The binder covered a largely nonpolar surface of its target, a bacterial GNAT-family acetyltransferase, where the exposed edge of a beta strand ran alongside a helix and the loop leading into it. The binder was a 125-residue nanobody, and its long CDR3 loop lay along that strand. All structures and binding effects described here came from calculation rather than experiment. Residues are numbered sequentially along each chain, without an antibody numbering scheme.

Target sequence: MHAFDIDKLRQPGVTFWSAWFGEEIAGCGALKRLDAWRGELKSMRVADAFLGRGVGRAMLEHLIAEARKRGMRSLWLETGSSAAFTPALRLYESAGFVRCGPFDGYTDDPFSVFMTREL

Starting nanobody: QVQLVESGGGLVQTGGSLRLSCAASGRTSSIIWMGWFRQAPGKEREFVSSINTSDGNTFYANSVKGRFTISRDNAKNTVYLQMNSLKAEDTAVYYCAALSLTVVPENQLELKDYWGQGTQVTVSS

In silico complex, binder last:
Amino acid sequence: MHAFDIDKLRQPGVTFWSAWFGEEIAGCGALKRLDAWRGELKSMRVADAFLGRGVGRAMLEHLIAEARKRGMRSLWLETGSSAAFTPALRLYESAGFVRCGPFDGYTDDPFSVFMTREL
Amino acid sequence: QVQLVESGGGLVQTGGSLRLSCAASGRTSSIIWMGWFRQAPGKEREFVSSINTSDGNTFYANSVKGRFTISRDNAKNTVYLQMNSLKAEDTAVYYCAALSLTVVPENQLELKDYWGQGTQVTVSS
């Protein structure tokens, strides 16, 4: 039984993607359109059993490519600030994301890190 | 659909060098990274090094940083592992591995890993 439930992620303007090894779900991520030029990466997760196998990078690179196909000029994200999120922060930085302030109705929050990159 | 063939293993003295090669064939356009794992007798398989095919970024296990270098020849779909300053604890069967990603219907990403047969590296004192 996996904790991923794609029905909870269905929203207008949001496209959900899942990654699989055979019949085993390995991860997920979503791309939300914020406006004509900006997208947001949401719900990026890797199943515990598949950590360290490149799933997070695979999903991220796919969503970047998808955002480009949709004509987006930048991507934005919010993630946690605690040590548990250090691997995610390293991944995003390696893909060209830089820290920024809150966006799209987010408020400044010591438990959140905001990042953006141009496409 | 992807076949990986390793070469370059062998016997070498402590402090020596070897270069491993892994040639990929088949549907190589779907490969998003290639790399090396190793397994010593009685131990679990462990990560050694990898390289992303899209941007060329490299990653190394701490035990090999500064001594091993991974590189890729895109024209030949081949990755190399240059192993310098070899130690007895580097003795293992070295396996080439690749991860492929294919987009399939309903916004699904199909991931597959591929493994070579392995090549023995033995470091003697």
């Amino acid at each position: 039984m996996h904790a991923f439930d794609i029905d909870k992620l269905r929203q207008p303007g949001v496209t959900f993607w899942s990654a699989w090894f055979g019949e085993e779900i390995a991860g997920c991520g979503a791309l939300k359109r914020l406006d004509a030029w900006r997208g947001e990466l949401k719900s990026m997760r890797v199943a515990d059993a598949f950590l360290g196998r490149g799933v997070g990078r695979a999903m991220l690179e796919h969503l970047i490519a998808e955002a480009r196909k949709r004509g987006m000029r930048s991507l934005w994200l919010e993630t946690g600030s605690s040590a548990a999120f250090t691997p995610a922060l390293r991944l995003y930085e390696s893909a060209g994301f830089v820290r920024c302030g809150p966006f799209d109705g987010y408020t400044d929050d010591p438990f959140s890190v905001f990042m953006t990159r141009e496409l | 659909q992807v076949q990986l063939v390793e070469s370059g293993g062998g016997l070498v003295q402590t402090g020596g060098s070897l270069r491993l090669s892994c040639a990929a064939s088949g549907r190589t356009s779907s490969i998003i990274w290639m790399g090396w794992f190793r397994q010593a007798p009685g131990k679990e398989r462990e990560f050694v090094s990898s390289i992303n095919t899209s941007d060329g970024n490299t990653f190394y296990a701490n035990s090999v940083k500064g001594r091993f270098t991974i590189s890729r020849d895109n024209a030949k779909n081949t990755v190399y592992l240059q192993m310098n300053s070899l130690k007895a604890e580097d003795t293992a069967v070295y396996y080439c591995a690749a991860l492929s990603l294919t987009v399939v219907p309903e916004n699904q990403l199909e991931l597959k890993d591929y493994w070579g047969q392995g090549t023995q590296v033995t470091v003697s004192s």

The target's strand included Phe16 to Phe21, the loop Phe50 to Gly54, and the helix Val55 to His62. Each mutant was made from the best design so far and compared with it, beginning with the starting nanobody.

The first mutant changed three CDR3 residues: Gln108 to Asn, Leu109 to Ile and Lys112 to Tyr. Gln108 had rested on the target's Trp20, and Lys112 had only grazed Phe21. Leu109 had sat among the target's Trp17, Ala19, Met59 and His62, with its backbone hydrogen-bonded to Ser18 and Trp20. Computed binding went down sharply, and the nanobody could no longer be placed reliably. Isoleucine branches close to the backbone and may have fitted the leucine's site badly, but the three mutations could not be separated.

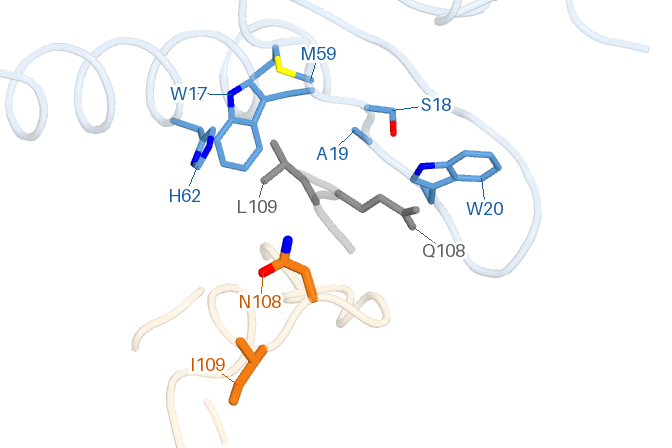
Leu109 to Ile and Gln108 to Asn, laid onto the earlier pose near the target's Trp17, Trp20, Met59 and His62, with old side chains gray, new ones orange and target residues blue. Each close-up shows one of several predicted models, with close polar atoms joined by dashes; some don't hold up in repeat predictions, and the text doesn't count them.

The next combined Asn107 to Gly, Gln108 to His and Glu110 to Lys. Asn107 had lain against the target's Trp17, hydrogen-bonded to the backbone of Phe16 and paired backbone to backbone with Ser18. Gln108 had leaned on Trp20, which Glu110 hardly reached. This was a far poorer predicted binder, with no trustworthy model of the complex. Glycine may have loosened the loop where it met the strand, although the histidine or the charge reversal could also have been responsible.

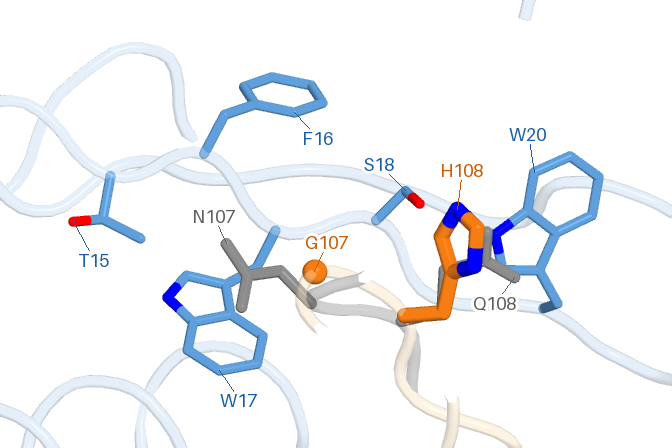
Asn107 to Gly and Gln108 to His, with the target's Phe16, Trp17, Ser18 and Trp20.

Leu111 to Thr was tried alone. This CDR3 leucine had nestled against the target's Ala19, Phe21 and Val55 while its backbone bonded to Trp20. Predicted affinity decreased greatly, and the binding position became uncertain. Threonine is shorter and partly polar, so it probably could not fill the hydrophobic space between strand and helix.

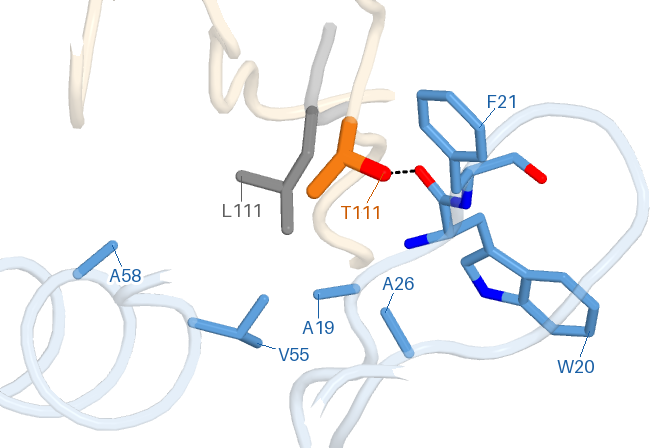
Leu111 to Thr, with the target's Ala19, Trp20, Phe21 and Val55.

Another mutant paired Asn107 to Gly with Gln108 to Ile, replacing the side chains that had met the target's Phe16 and Trp17, and Trp20, respectively. Computed binding went far down. Gly107 kept the backbone bond to Ser18 but lost the bond to Phe16 and the contact with Trp17, while Ile108 only brushed the strand. Backbone pairing without the asparagine side chain seemed insufficient to hold this end of the loop, though the glycine was not tested alone.

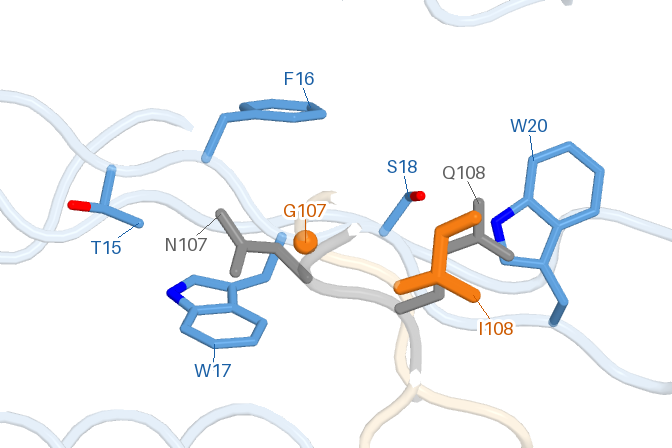
Asn107 to Gly and Gln108 to Ile, with the target's Phe16, Trp17, Ser18 and Trp20.

Val103 to Leu, Gln108 to Leu and Asp113 to Asn came together, all in CDR3. Val103 had been at the fringe of the target's Trp17 and His62, Gln108 had touched Trp20, and Asp113 had lain on Phe21 and formed a salt bridge with Arg53. The result was a much poorer predicted binder. No dependable pose emerged, so there were no contacts to show which mutation was responsible.

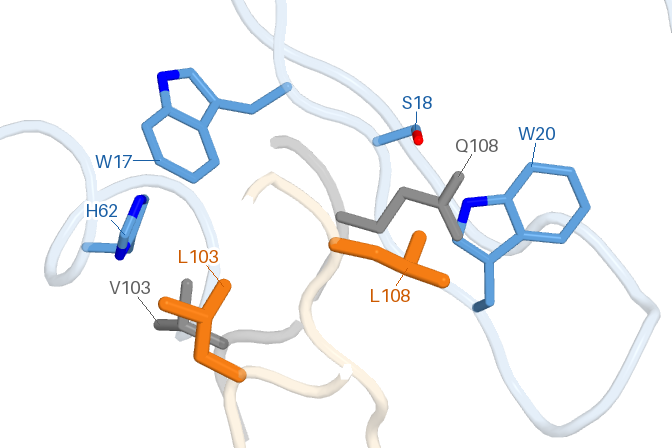
Gln108 to Leu and Val103 to Leu, laid onto the earlier pose beside the target's Trp17, Ser18, Trp20 and His62.

One mutant spanned all three CDRs, with Trp33 to Tyr, Asn52 to Glu and Leu109 to Met. Trp33 had made only slight contact with the target's Arg53 and Gly54, as had Asn52 with Arg57 and Glu61, whereas Leu109 had been wedged between strand and helix. Predicted affinity stayed about the same, and the starting design was kept. Tyr33 settled against the target's Arg53, and Glu52 hydrogen-bonded to the backbone of Arg53 and Gly54, for no net benefit. Met109 reproduced the leucine's contacts, suggesting that a flexible hydrophobic side chain could serve there too.

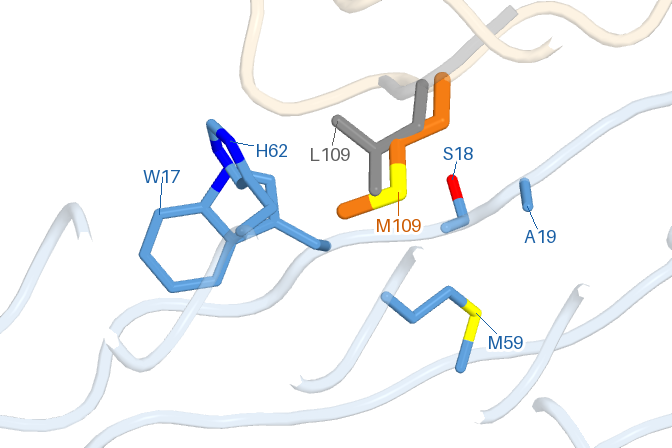
Leu109 to Met, with the target's Trp17, Ala19, Met59 and His62.

Trp33 to Gln was then coupled with Gln108 to Lys. The CDR1 tryptophan had skimmed the target's Arg53 and Gly54, and the CDR3 glutamine had rested on Trp20. Computed binding went up, making this the best design so far. Gln33 lay against the target's Arg53 and hydrogen-bonded to both that residue and the backbone of Gly52. Lys108 stayed on Trp20, while the binder's Leu109 lost touch with Trp17. A slim polar side chain plausibly suited the target's loop better than a bulky ring, but the lysine may have shared the credit.

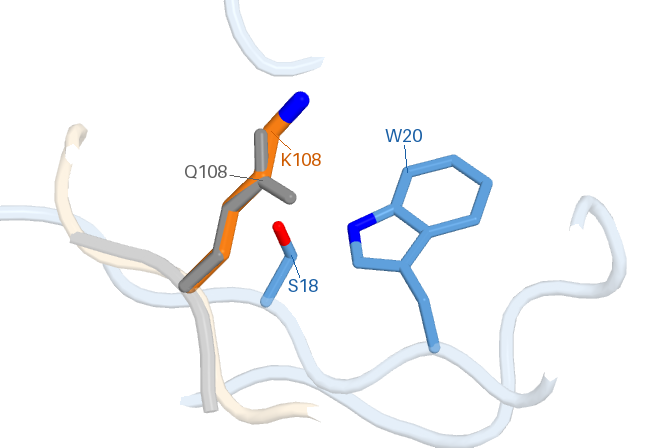
Gln108 to Lys, with the target's Ser18 and Trp20.

On this new background came Asn107 to Trp and Lys108 to Ser. Here Asn107 had touched the target's Trp17 and paired with the backbone of Ser18, and Lys108 had lain across Trp20. Predicted affinity decreased. Trp107 reached Thr15 and Trp17, and the binder's Leu109 regained Trp17, but the backbone bond from position 107 to Ser18 disappeared and Ser108 scarcely met the strand. The added bulk apparently did not repay the weaker pairing and the lost cover over Trp20.

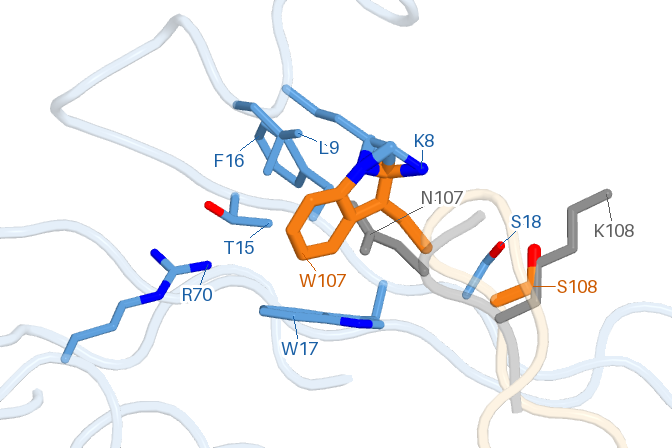
Asn107 to Trp and Lys108 to Ser, with target residues including Thr15, Trp17 and Ser18.

Two CDR3 leucines were changed at once, Leu99 to Val and Leu111 to Phe. Leu99 had contacted the target's Phe21 and Arg53, and Leu111 now sat among Trp20, Phe21, Phe50 and Val55. The mutant was a far poorer predicted binder. Val99 kept only Phe21, and Phe111 picked up Ala19 and Ala58 but lost Phe50. The binder's Gln33 let go of Arg53 and its Ile32 of Val55, even as Asp113 recovered a salt bridge to Arg53. The larger ring or the shorter valine may have shifted the nanobody and unseated CDR1.

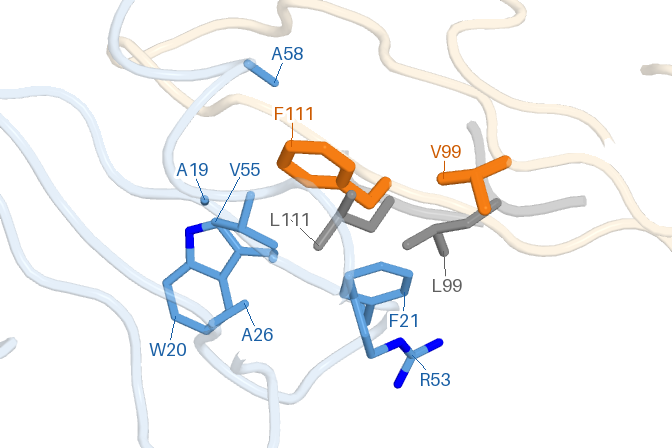
Leu111 to Phe and Leu99 to Val, with the target's Ala19, Phe21, Arg53, Val55 and Ala58.

Leu101 to Met was a single mutation in CDR3, at a residue that had touched Ala58 on the target's helix. Predicted affinity increased, and the methionine was carried forward. It kept Ala58 and also reached the target's Met59. Its longer, unbranched chain probably let it cover more of the helix's nonpolar face.

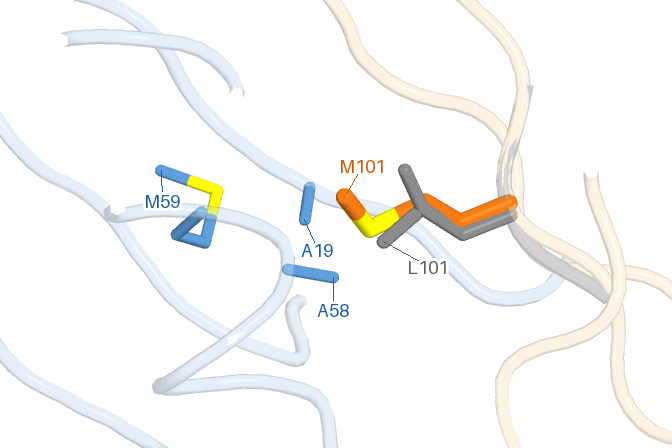
Leu101 to Met, with the target's Ala19, Ala58 and Met59.

The following mutant carried Ser54 to Gly in CDR2, with Lys108 to Ile and Asp113 to Leu in CDR3. Ser54 had been marginally in contact with the target's Arg57. Lys108 had lain on Trp20 and Asp113 on Phe21, by now without its salt bridge. Computed binding went up, and all three mutations joined the best design so far. The new residues kept the same partners, and the binder's Asn107 recovered its bond to the backbone of Phe16. Replacing charges with nonpolar side chains over two aromatic rings was a likely benefit, though no mutation was isolated. Ile108 had earlier accompanied a large drop alongside Gly107, which pointed further toward that glycine as the cause.

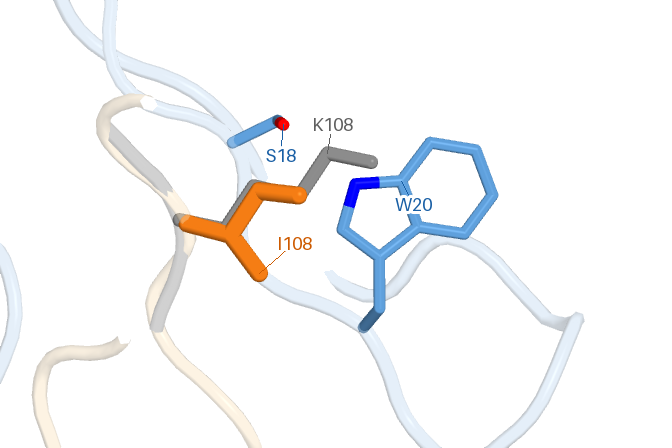
Lys108 to Ile, with the target's Ser18 and Trp20.

Next came Gly54 to Arg, Ile108 to Val and Leu111 to Asn. The binder's Gly54 had grazed the target's Arg57, Ile108 had covered Trp20, and Leu111 had filled the space among Trp20, Phe21, Phe50 and Val55. Predicted affinity decreased steeply, and the complex could not be modelled with confidence. A polar asparagine in that hydrophobic site was the likeliest cause, given the threonine result, although placing an arginine near Arg57 or shortening residue 108 may have contributed.

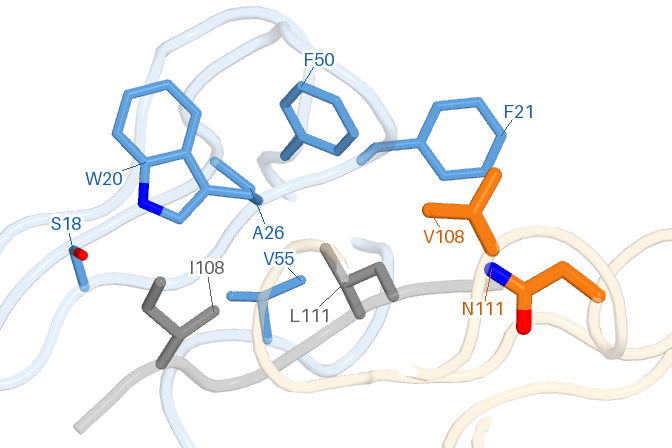
Leu111 to Asn and Ile108 to Val, laid onto the earlier pose near the target's Trp20, Phe21, Phe50 and Val55.

Glu110 to Ile altered just one CDR3 residue, which had only glanced off the target's Trp20. Computed binding went down by a large margin. The isoleucine made equally little contact, and the binder's distant Gln33 lost its bond to the backbone of the target's Gly52. The contacts did not explain so large a drop, though the glutamate may have helped the loop hold its shape.

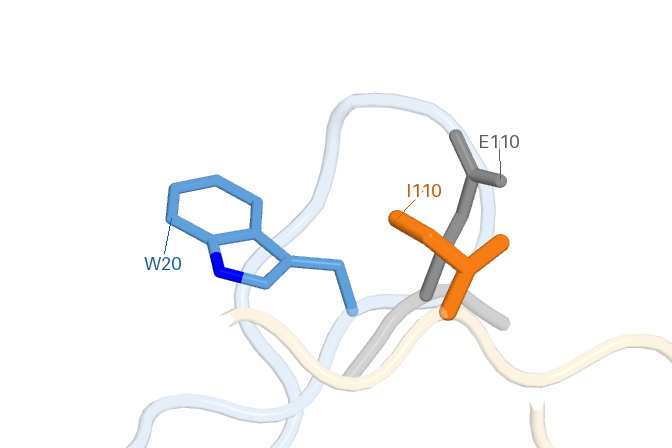
Glu110 to Ile, with the target's Trp20.

In CDR1, Ile32 to Met replaced a side chain that had rested on the target's Val55 and Ala58. This made a poorer predicted binder. Met32 touched the same residues, but the binder's Gln33 lost its bond to the target's Gly52, and Leu111 came away from Val55. The extra length seemed to displace neighbouring contacts without finding a new partner.

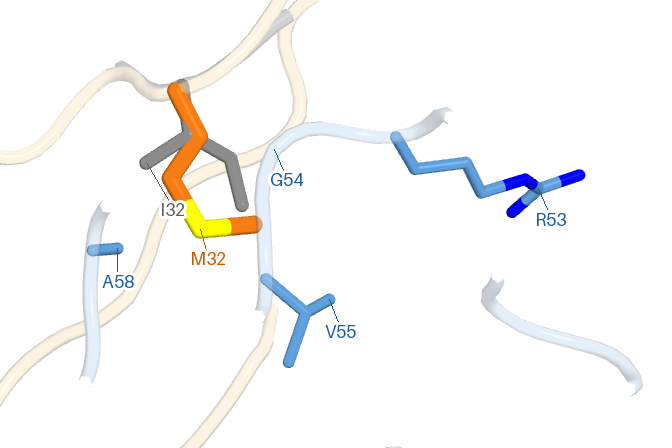
Ile32 to Met, with the target's Arg53, Gly54, Val55 and Ala58.

A further mutant combined Gly54 to Asp, Asn107 to Thr and Leu111 to Ile. The binder's Gly54 had been just within reach of the target's Arg57, Asn107 had held Phe16, Trp17 and Ser18, and Leu111 had occupied its hydrophobic site. Predicted affinity decreased greatly. Asp54 formed a salt bridge with Arg57 but also approached the like-charged Glu61. Thr107 lost the bond to Phe16, and Ile111 no longer reached Phe50. The binder's Asn52 and Phe59 both left the target's Gly52, and Leu99 left Phe21. These scattered losses probably outweighed the salt bridge, with no single mutation clearly to blame.

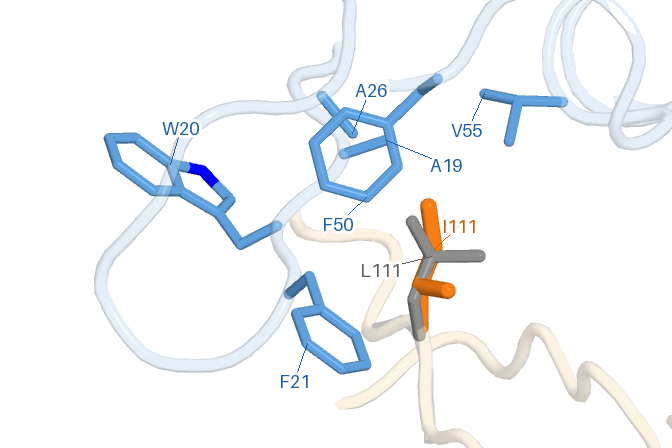
Leu111 to Ile, with the target's Trp20, Phe21, Phe50 and Val55.

The best design overall carried Trp33 to Gln, Ser54 to Gly, Leu101 to Met, Gln108 to Ile and Asp113 to Leu. It was a far better predicted binder than the start, and its interface was modelled with confidence.

Final nanobody: QVQLVESGGGLVQTGGSLRLSCAASGRTSSIIQMGWFRQAPGKEREFVSSINTGDGNTFYANSVKGRFTISRDNAKNTVYLQMNSLKAEDTAVYYCAALSMTVVPENILELKLYWGQGTQVTVSS

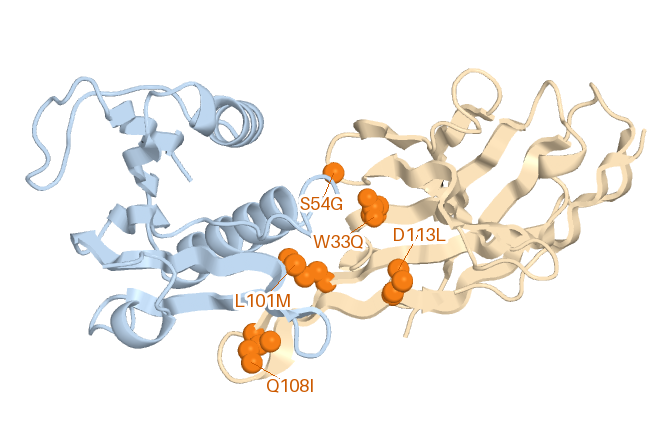
The whole final complex, with the target pale blue, the binder pale orange and the side chains that differ from the start as orange spheres.

The predictions favored a CDR3 that paired with the target's strand through the backbones of Asn107, Leu109 and Leu111, and set hydrophobic side chains between that strand and the helix. Every mutant that replaced Leu111 or Asn107 was a poorer predicted binder, although only Leu111 to Thr was tested alone. Position 109 appeared to accept leucine or methionine, and Met101 gave useful reach toward the target's Met59. Nonpolar Ile108 and Leu113 over the target's Trp20 and Phe21, and a polar Gln33 facing its Gly52 and Arg53, were favored as parts of combinations.

The predictions argued against polar side chains at binder position 111, and less directly against other hydrophobic shapes there and against glycine or a bulky ring at 107. They also favored leaving Ile32 and Glu110 alone, despite the glutamate's slight contact, and gave no support to adding salt bridges at the cost of the surrounding fit.